# Shaping an antibody interface on a winged helix protein

The target was a winged helix DNA-binding domain-containing protein. Its modelled binding site ran from a largely hydrophobic patch of helix and loop to strands rich in charged residues.

Target sequence: MSEDGFDLIIHAPNRLKICALLDSVERAEFGVVQERLGVSASVLSKHVGVLMDAGYVRQDKAVRDTRQRVWLLLTSAGREAYRGHVAALHEIVAQASEPAVGGGDA

The binder was an antibody Fv with a heavy chain (HC) and a light chain (LC), each numbered sequentially. Residues without a chain label belong to the target.

Starting binder: VH: EVQLVQSGAEVKKPGASVKVSCKASGYDFTYSLMHWVRQAPGQGLEWIGYIRPLTGRATYRRKFQGRVTMTADTSTSTVYMELSSLRSEDTAVYYCARISSGGYPIAYWGQGTLVTVSS VL: DVQVTQSPSSLSASVGDRVTITCRSSQSISEGFRDNYLSWYLHKPGKAPQLLIYEASNRASGVPDRFSGSGSGTDFTLTISSLQPEDFATYYCQQEKDNELTFGQGTKVEIK

The predicted pose of the binder on its target:
């Protein structure tokens, strides 16, 4: 049981960016996420696969304008995990900024 | 290749506990959910719960809350399911399974472990 | 919470028959922005379950074309267009919501 919400599945540059983007919307096309991250389709697919294996992201296929489109979404568990991870990161940074306890002069 | 290899069959008395292991290979086990599912003789498949190995967090079906504990050992790529206070109706084949969220087409199952509860 | 009911509980059919199994979920499974999914599994005694259909209609890798899935909302169907001897098994629909699984009670397909 992790008490701080820090999530090593999410804590990778590309996976953190994927989660951040998907938390801001209900869904996003795979190609849009790819463009925003600036990575190859294969790199994105690998990271999406890790997030899907963890139960954090799902992928839907839907036809739009006679073409099949791939959509990415956070699951409820993924959104909760991402937001918990961000909170844990914030706590880490905040703790590092706290002054040492000096006793009496504050 | 993905493989899930489970521990061997067990015979237990009512009131005892059983701990079934599931050793994963062929993928990065720490990032994937591991589900446990059982089938009693003459019955259908029954979901027990899952564990997320990297965090050690588990979710259990309400029926099993308080009797089941799932753990993971990342150093051996092994998950465990322990069921306590065994009853005769717990006699079943127990499966571990890697099943991804959202119907993602990855679904790999262990070979099953027969647990027999008899006096 | 989620309940999944299959029909029929069992059926007998001959090789070459078209077989239809239905599944009803107590919670709607919407197209597009779904937080739950429906899958179909095949299970034979002494073997691990095998995924046939995911996301209601997509065949899993290696699954023959005679298996197809359809449906949306609360009503779903697995169809075997031409039953083969190896298709004698029990079939389960399975709903997933937030990584929690619910299996239907199963449909046993027996060859006459």
């Amino acid at each position: 049981m992790s008490e701080d919400g820090f999530d090593l599945i999410i804590h990778a540059p590309n996976r953190l960016k994927i989660c951040a983007l998907l938390d801001s919307v209900e869904r996003a096309e795979f190609g849009v996420v790819q463009e925003r991250l600036g990575v190859s389709a294969s790199v994105l697919s690998k990271h999406v696969g890790v997030l899907m294996d963890a139960g954090y992201v799902r992928q839907d296929k839907a036809v739009r304008d006679t073409r099949q489109r791939v959509w990415l979404l956070l699951t409820s568990a993924g959104r909760e995990a991402y937001r918990g991870h961000v909170a844990a990161l914030h706590e880490i940074v905040a703790q590092a900024s706290e002054p040492a306890v000096g006793g009496g002069d504050a | 290749e993905v493989q899930l290899v489970q521990s061997g069959a067990e015979v237990k008395k009512p009131g005892a506990s059983v701990k079934v292991s599931c050793k994963a290979s062929g993928y990065d086990f720490t990032y994937s959910l591991m589900h446990w599912v059982r089938q009693a003789p003459g019955q259908g498949l029954e979901w027990i719960g899952y564990i997320r190995p990297l965090t050690g967090r588990a979710t259990y079906r309400r029926k099993f809350q308080g009797r089941v504990t799932m753990t993971a050992d990342t150093s051996t790529s092994t998950v465990y399911m322990e069921l306590s206070s065994l009853r005769s109706e717990d006699t079943a084949v127990y499966y571990c399974a890697r099943i991804s969220s959202g119907g993602y087409p990855i679904a790999y199952w262990g070979q099953g472990t027969l647990v027999t509860v008899s006096s | 919470d989620v309940q999944v009911t299959q029909s029929p509980s069992s059926l007998s059919a001959s090789v070459g028959d078209r077989v239809t199994i239905t599944c009803r979920s107590s919670q709607s499974i919407s197209e597009g922005f779904r937080d739950n999914y429906l899958s179909w599994y095949l299970h034979k005694p002494g073997k691990a379950p095998q995924l046939l259909i995911y996301e209601a209609s997509n065949r899993a890798s290696g699954v023959p074309d005679r298996f197809s899935g359809s449906g949306s909302g609360t009503d779903f169907t697995l169809t075997i267009s031409s039953l083969q001897p190896e298709d004698f098994a029990t079939y389960y629909c399975q709903q997933e919501k937030d990584n929690e699984l619910t299996f239907g009670q199963g449909t046993k397909v027996e060859i006459k």

None of these antibodies was made or assayed, and all structures and binding effects are predictions.

Initially, HC CDR-H1 and CDR-H2 covered L8, I9, D53, A54 and Y56, while the LC loops reached R58, L73, G55 and S76. Each candidate was compared with the parent sequence, the best design up to that point, and its swaps were kept only if it ranked higher.

## CDR-H3 and the light-chain loops around R58

The first candidate carried HC G102D, at a CDR-H3 glycine that grazed R58. The swap was predicted to diminish binding severely. No reliable pose emerged, but the loop may have needed glycine's small size or flexibility more than an acid near R58.

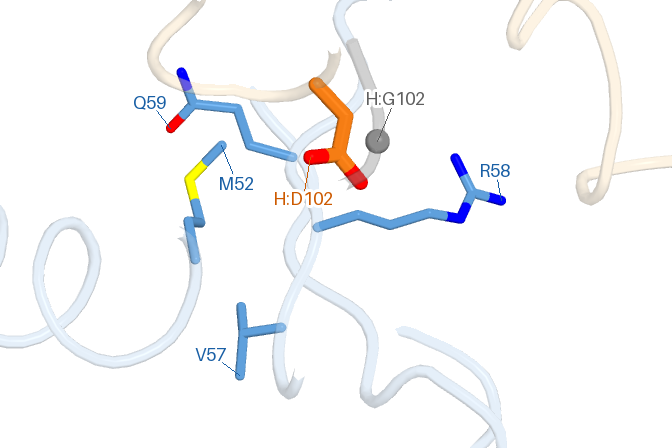
HC G102D is overlaid on the parent pose near M52 and R58, with the old residue in gray, the new one in orange and target residues in blue. Throughout, dashed lines are the polar contacts of just the one model drawn; the description keeps to bonds found in a majority of the models.

LC R34D and LC N99H were introduced together. The arginine had formed a backbone hydrogen bond with R58, and the asparagine had rested on G55, bonding to its backbone. This candidate ranked far lower. Its placement was uncertain, and the loss could not be assigned to either swap.

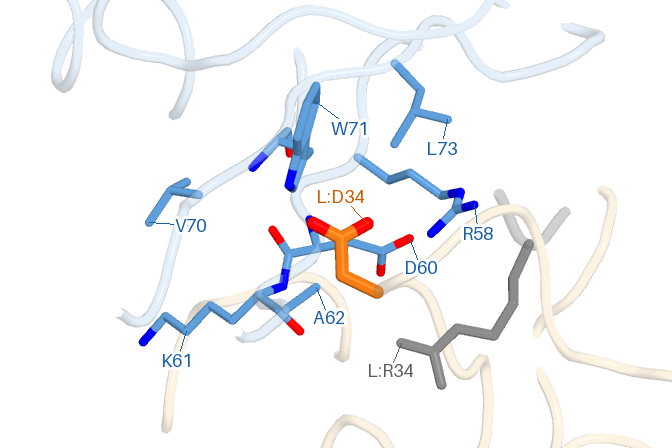
LC R34D is superimposed on the parent pose beside R58, D60 and K61.

LC F33S removed a CDR-L1 ring that lay against R27 and L73. The result was a poorer predicted binder. It had no dependable pose, though serine was probably too small and polar to replace the ring's packing.

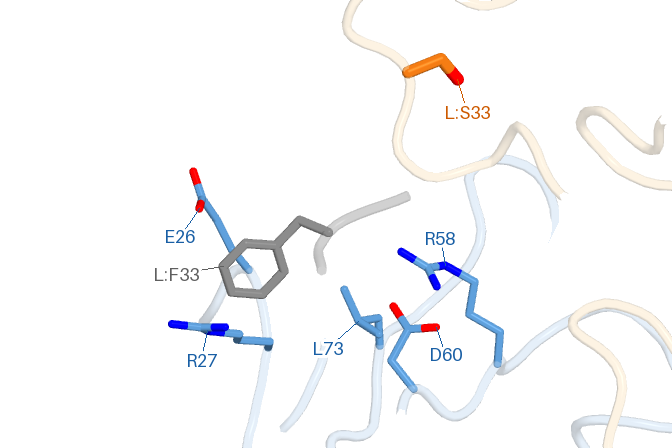
LC F33S is shown on the parent pose near R27 and L73.

HC S101F replaced a serine in faint contact with M52, G55 and T75. A large predicted loss followed. The complex could not be modelled with confidence; an entirely nonpolar ring may have suited this partly polar spot badly.

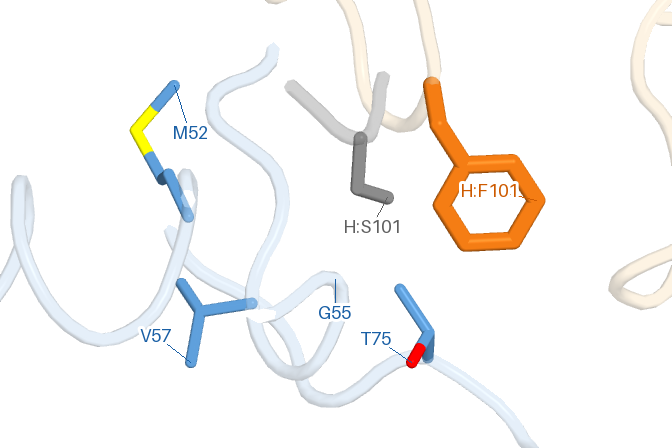
HC S101F appears with M52, G55, V57 and T75.

The same serine became histidine in HC S101H, paired with LC K97D at a lysine without lasting target contact. The pair was predicted to boost binding greatly and entered the parent sequence. HC H101 only brushed M52, and LC D97 only brushed R58. Elsewhere, LC Y37 gained a hydrogen bond to the Q59 backbone and LC D98 gained one to S76, while HC Y104 left M52. Exchanging a positive charge for a negative one near R58 may have helped, but neither swap was tried alone.

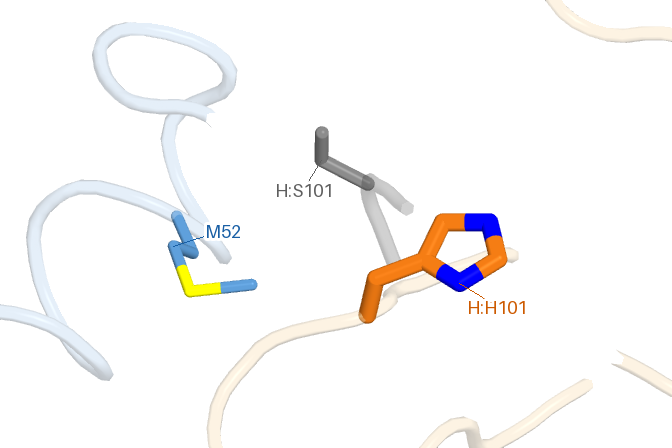
HC S101H is drawn near M52, with the earlier binder overlaid on the new pose.

## The I9 patch and the flanking light-chain contacts

HC R52L changed a CDR-H2 arginine that leaned on I9 and Y56 and hydrogen-bonded to the A54 backbone. It was predicted to improve binding and was carried forward. Leucine gave up the bond but nestled against I9, A54 and Y56, suggesting that this patch favored compact hydrophobic packing over a charged group.

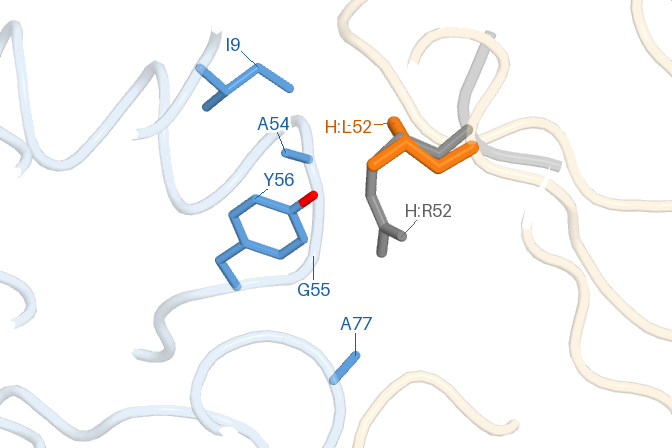
HC R52L faces I9, A54 and Y56.

HC S32G and HC L54A trimmed a serine that skimmed D53 and a leucine that covered L8 and I9. The candidate ranked lower. Alanine reached only I9, and the pose moved, parting HC Y31 from I9 and breaking the salt bridge from HC R98 to D53, although HC R57 gained one with D7. Reduced hydrophobic cover, a looser CDR-H1 or both could have been responsible.

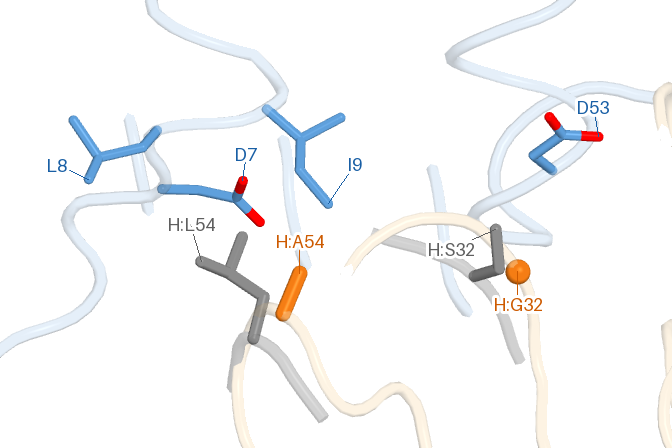
HC L54A and HC S32G are shown with D7, L8, I9 and D53.

LC R34D was then tried alone, at an arginine that by now had no stable contact. Predicted binding was essentially unchanged, and the swap was not kept. The aspartate bonded to K61 backbone to backbone, which requires no particular side chain. This cast suspicion on LC N99H in the earlier pair, although the parent sequence had since changed.

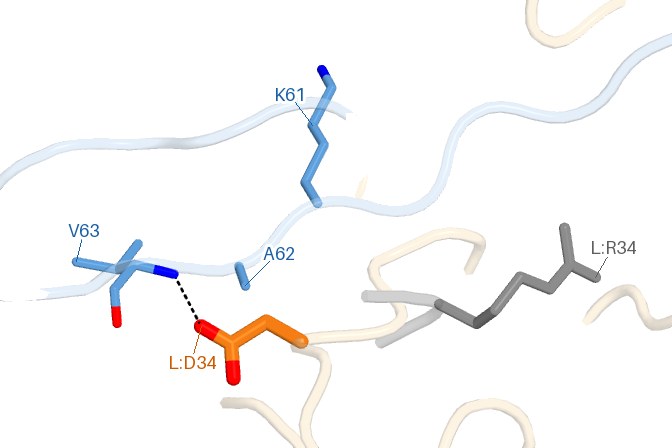
LC R34D lies beside K61, A62 and V63, with the earlier binder overlaid on the new pose.

LC D98K and LC N99Y altered adjacent CDR-L3 residues, the aspartate bonded to the side chain and backbone of S76 and the asparagine to the G55 backbone. Together they were predicted to impair binding. In a shifted pose, lysine lay against R58 and tyrosine bonded to the M52 and V57 backbones. These contacts apparently did not repay the loss of the original hydrogen bonds.

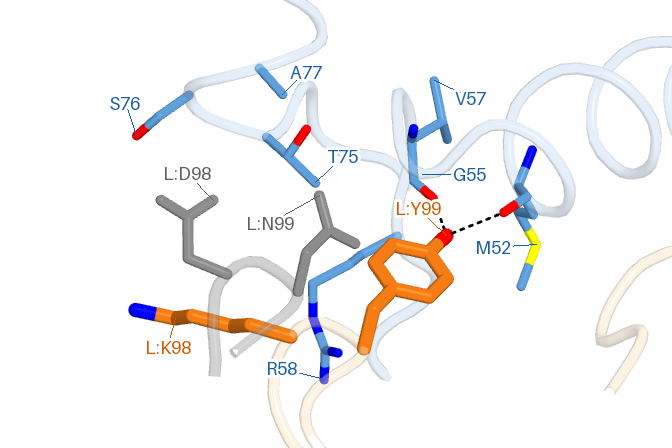
LC D98K and LC N99Y appear among M52, G55, V57, R58 and S76.

HC L52F enlarged the leucine seated on I9, A54 and Y56, giving a poorer predicted binder. Phenylalanine kept those partners, but HC R98 lost its salt bridge to D53 as HC I99 and HC G102 engaged that residue. The bulkier ring may have disturbed the neighboring fit.

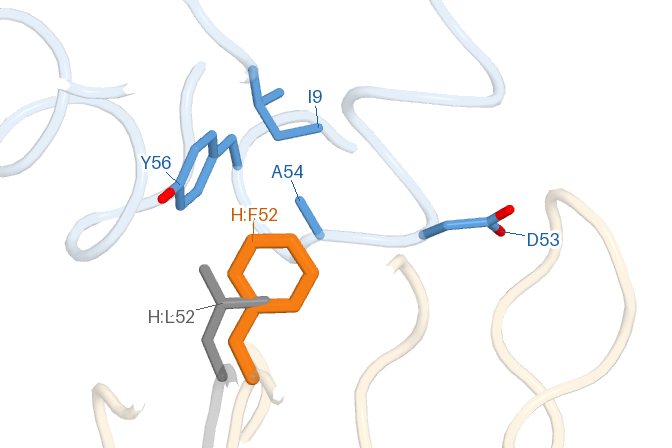
HC L52F is drawn against I9, D53, A54 and Y56.

HC L33V was combined with LC G32E. The leucine had touched A54 and G55 and shared a backbone hydrogen bond with D53, while the glycine had scarcely reached K61 and A62. This candidate ranked higher and became the parent sequence. Valine retained the D53 bond and A54 contact, and glutamate lay against A62 and formed a salt bridge with R64. The new charge pair was a plausible contributor, but the effects of the two swaps were not separated.

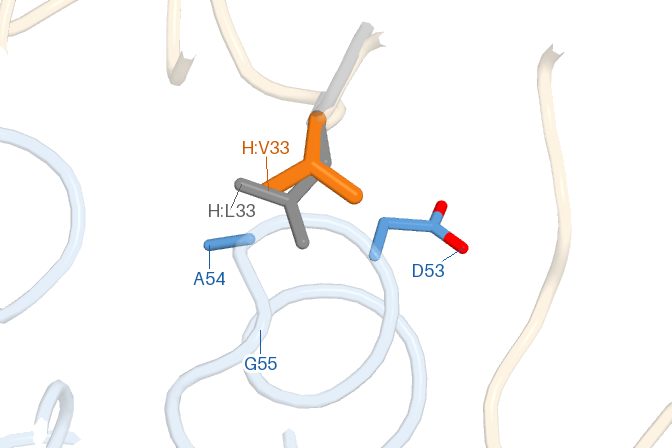
HC L33V sits beside D53, A54 and G55.

## CDR-H3 and the CDR-L3 contact with S76

HC H101R replaced a histidine that no longer held any consistent contact. The ranking hardly moved, so histidine stayed. Arginine brought its positive charge near R58 at little apparent cost, suggesting room here for a large side chain if it was polar.

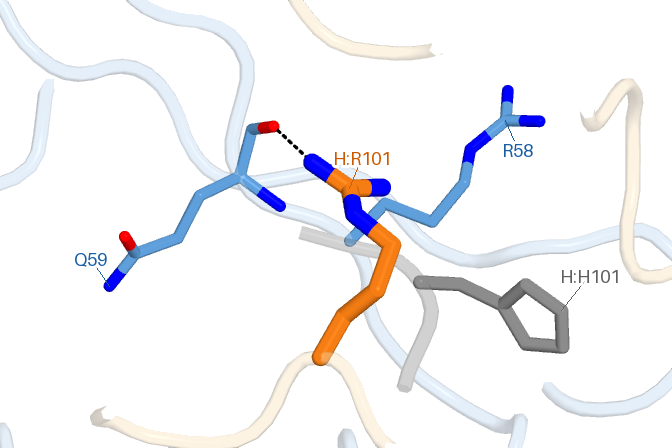
HC H101R is shown near R58 and Q59.

LC D98T exchanged the aspartate that rested on and hydrogen-bonded to S76. The predicted loss was large. Threonine made a backbone bond to R58 instead, and LC N99 lost its hold on G55, implying that the aspartate helped position the surrounding loop.

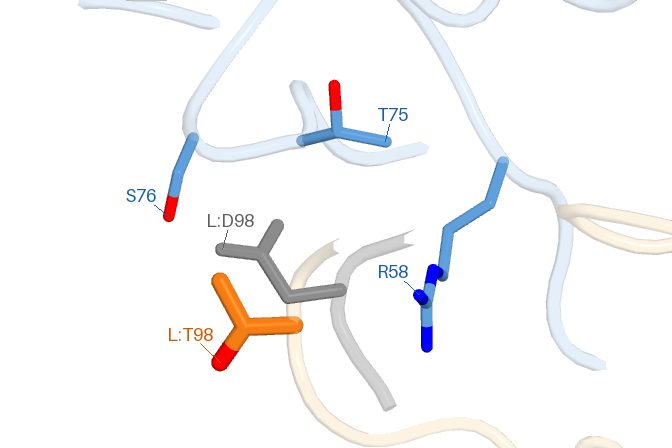
LC D98T appears with R58, T75 and S76.

LC D98S put a smaller, unbranched residue in place of the same S76 partner. It ranked far lower than the parent sequence. Serine merely grazed R58, so threonine's branching was unlikely to be the whole problem; a hydroxyl seemed unable to stand in for the carboxylate.

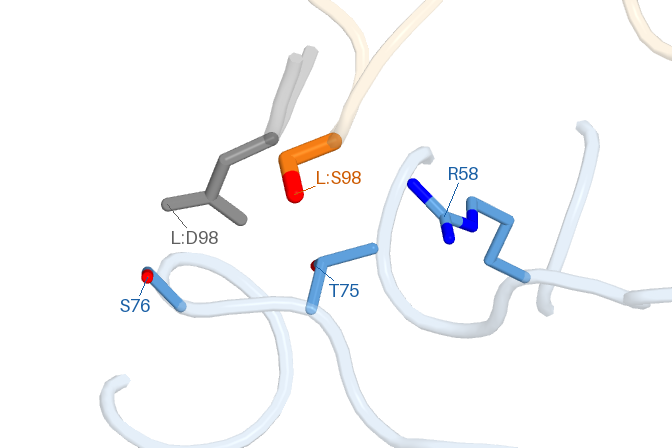
LC D98S is drawn near R58, T75 and S76.

HC G103E and HC I106T changed a glycine at the fringe of M52 and an isoleucine with no persistent contact. Predicted binding stayed about level, and neither swap was retained. Neither new residue engaged the target steadily. HC H101 and LC N99 gained hydrogen bonds to R58 while LC Y37 lost its packing against D60, changes that may have offset each other.

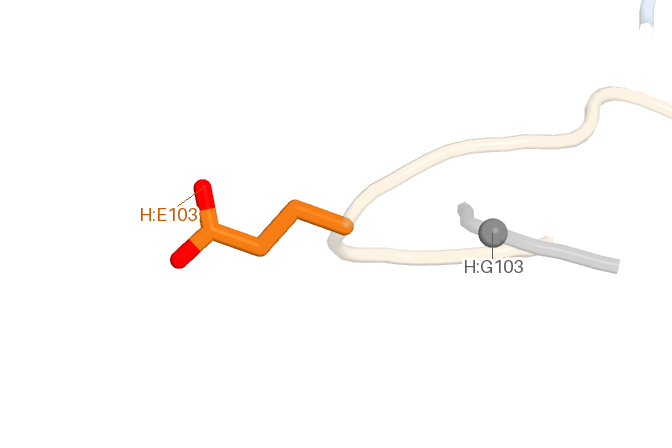
HC G103E is shown with the earlier binder overlaid on the new pose and no target residue close enough to draw.

## The D60–K61 strand and the loops across the site

LC Y37T accompanied LC D98Y. The original tyrosine had lain across R58 and D60, hydrogen-bonding to the latter, and the aspartate had held S76. The combination was predicted to impair binding sharply. Threonine barely reached R58, the new tyrosine settled on R58 and L73, and CDR-L1 lost packing along D60, K61 and A62. Losing the aspartate may have sufficed, so the cost of LC Y37T remained unknown.

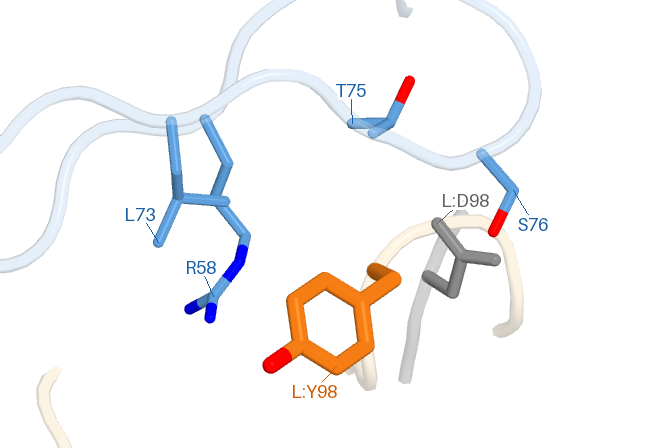
LC D98Y lies among R58, L73, T75 and S76.

HC S32G, now on its own, removed the serine side chain in marginal contact with D53. This made a much poorer predicted binder. Glycine formed a backbone bond to Y56, the pose shifted, and distant LC contacts with D60, K61 and A62 were lost. The serine's faint contact did not explain so large an effect; it may instead have maintained the shape of CDR-H1.

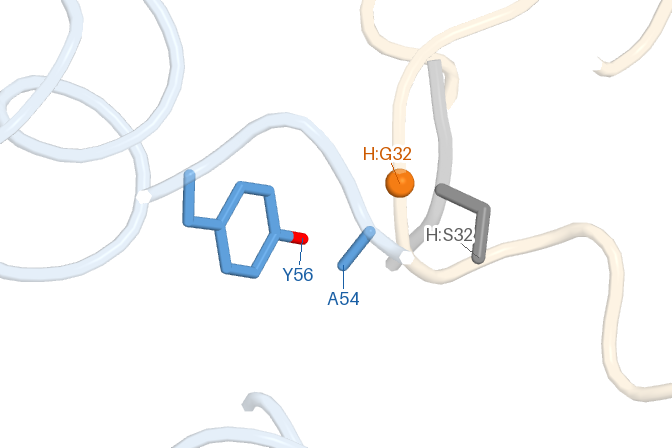
HC S32G appears near A54 and Y56, with the earlier binder overlaid on the new pose.

LC E55D shortened a CDR-L2 glutamate salt-bridged to K61, while LC D98K reversed the charge facing S76. The candidate ranked far lower. The K61 bridge survived, but lysine found no stable partner, and packing against D60 and G55 was reduced. Loss of the S76 bonds was the likelier cause, given the single swaps at that position.

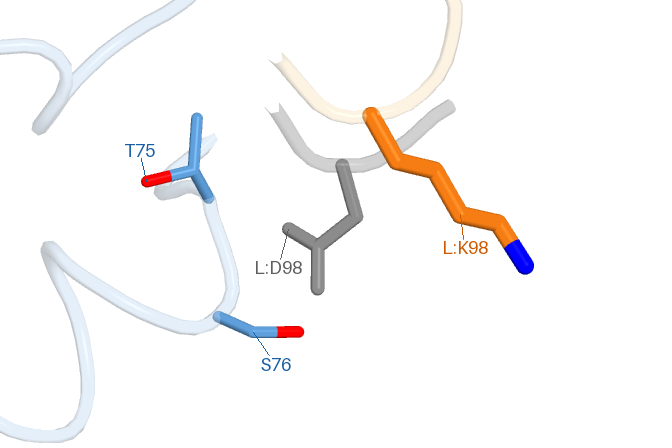
LC D98K is shown beside T75 and S76.

## What the target favored

The best design combined HC L33V, HC R52L, HC S101H, LC G32E and LC K97D. It was a far better predicted binder than the starting antibody, and its interface was modelled with confidence.

Final binder: VH: EVQLVQSGAEVKKPGASVKVSCKASGYDFTYSVMHWVRQAPGQGLEWIGYILPLTGRATYRRKFQGRVTMTADTSTSTVYMELSSLRSEDTAVYYCARISHGGYPIAYWGQGTLVTVSS VL: DVQVTQSPSSLSASVGDRVTITCRSSQSISEEFRDNYLSWYLHKPGKAPQLLIYEASNRASGVPDRFSGSGSGTDFTLTISSLQPEDFATYYCQQEDDNELTFGQGTKVEIK

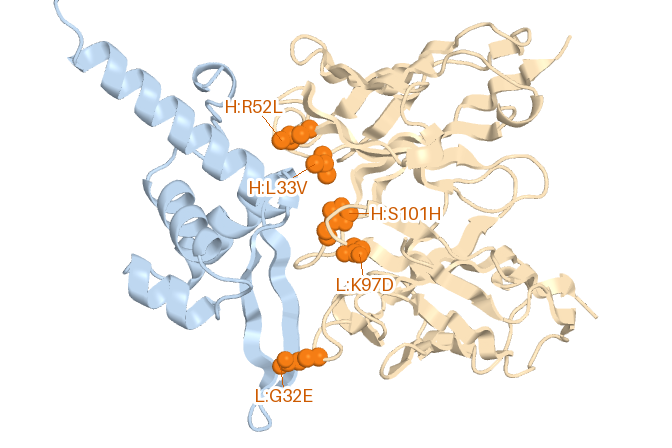
The whole complex shows the target in pale blue and the binder in pale orange, with side chains changed from the start as orange spheres.

On the patch formed by L8, I9, A54 and Y56, the predictions favored hydrophobic side chains: leucines at HC 52 and 54, supported by HC Y31 and by HC V33, whose backbone bonded to D53. Along the strands, they favored acids facing the target's basic residues, with LC E32 at R64, LC E55 at K61 and LC E96 at R58, alongside aromatic packing from LC F33 and LC Y37 and backbone bonds involving LC N36. The clearest preference was for aspartate at LC 98, bonded to S76, next to LC N99 on G55; every candidate that replaced this aspartate ranked lower.

The predictions also argued against glycine at HC 32, aspartate at HC 102, serine at LC 33, and phenylalanine at HC 52 or HC 101. They favored keeping small loop residues such as HC S32 and HC G102, which hardly touched the target yet were costly to change.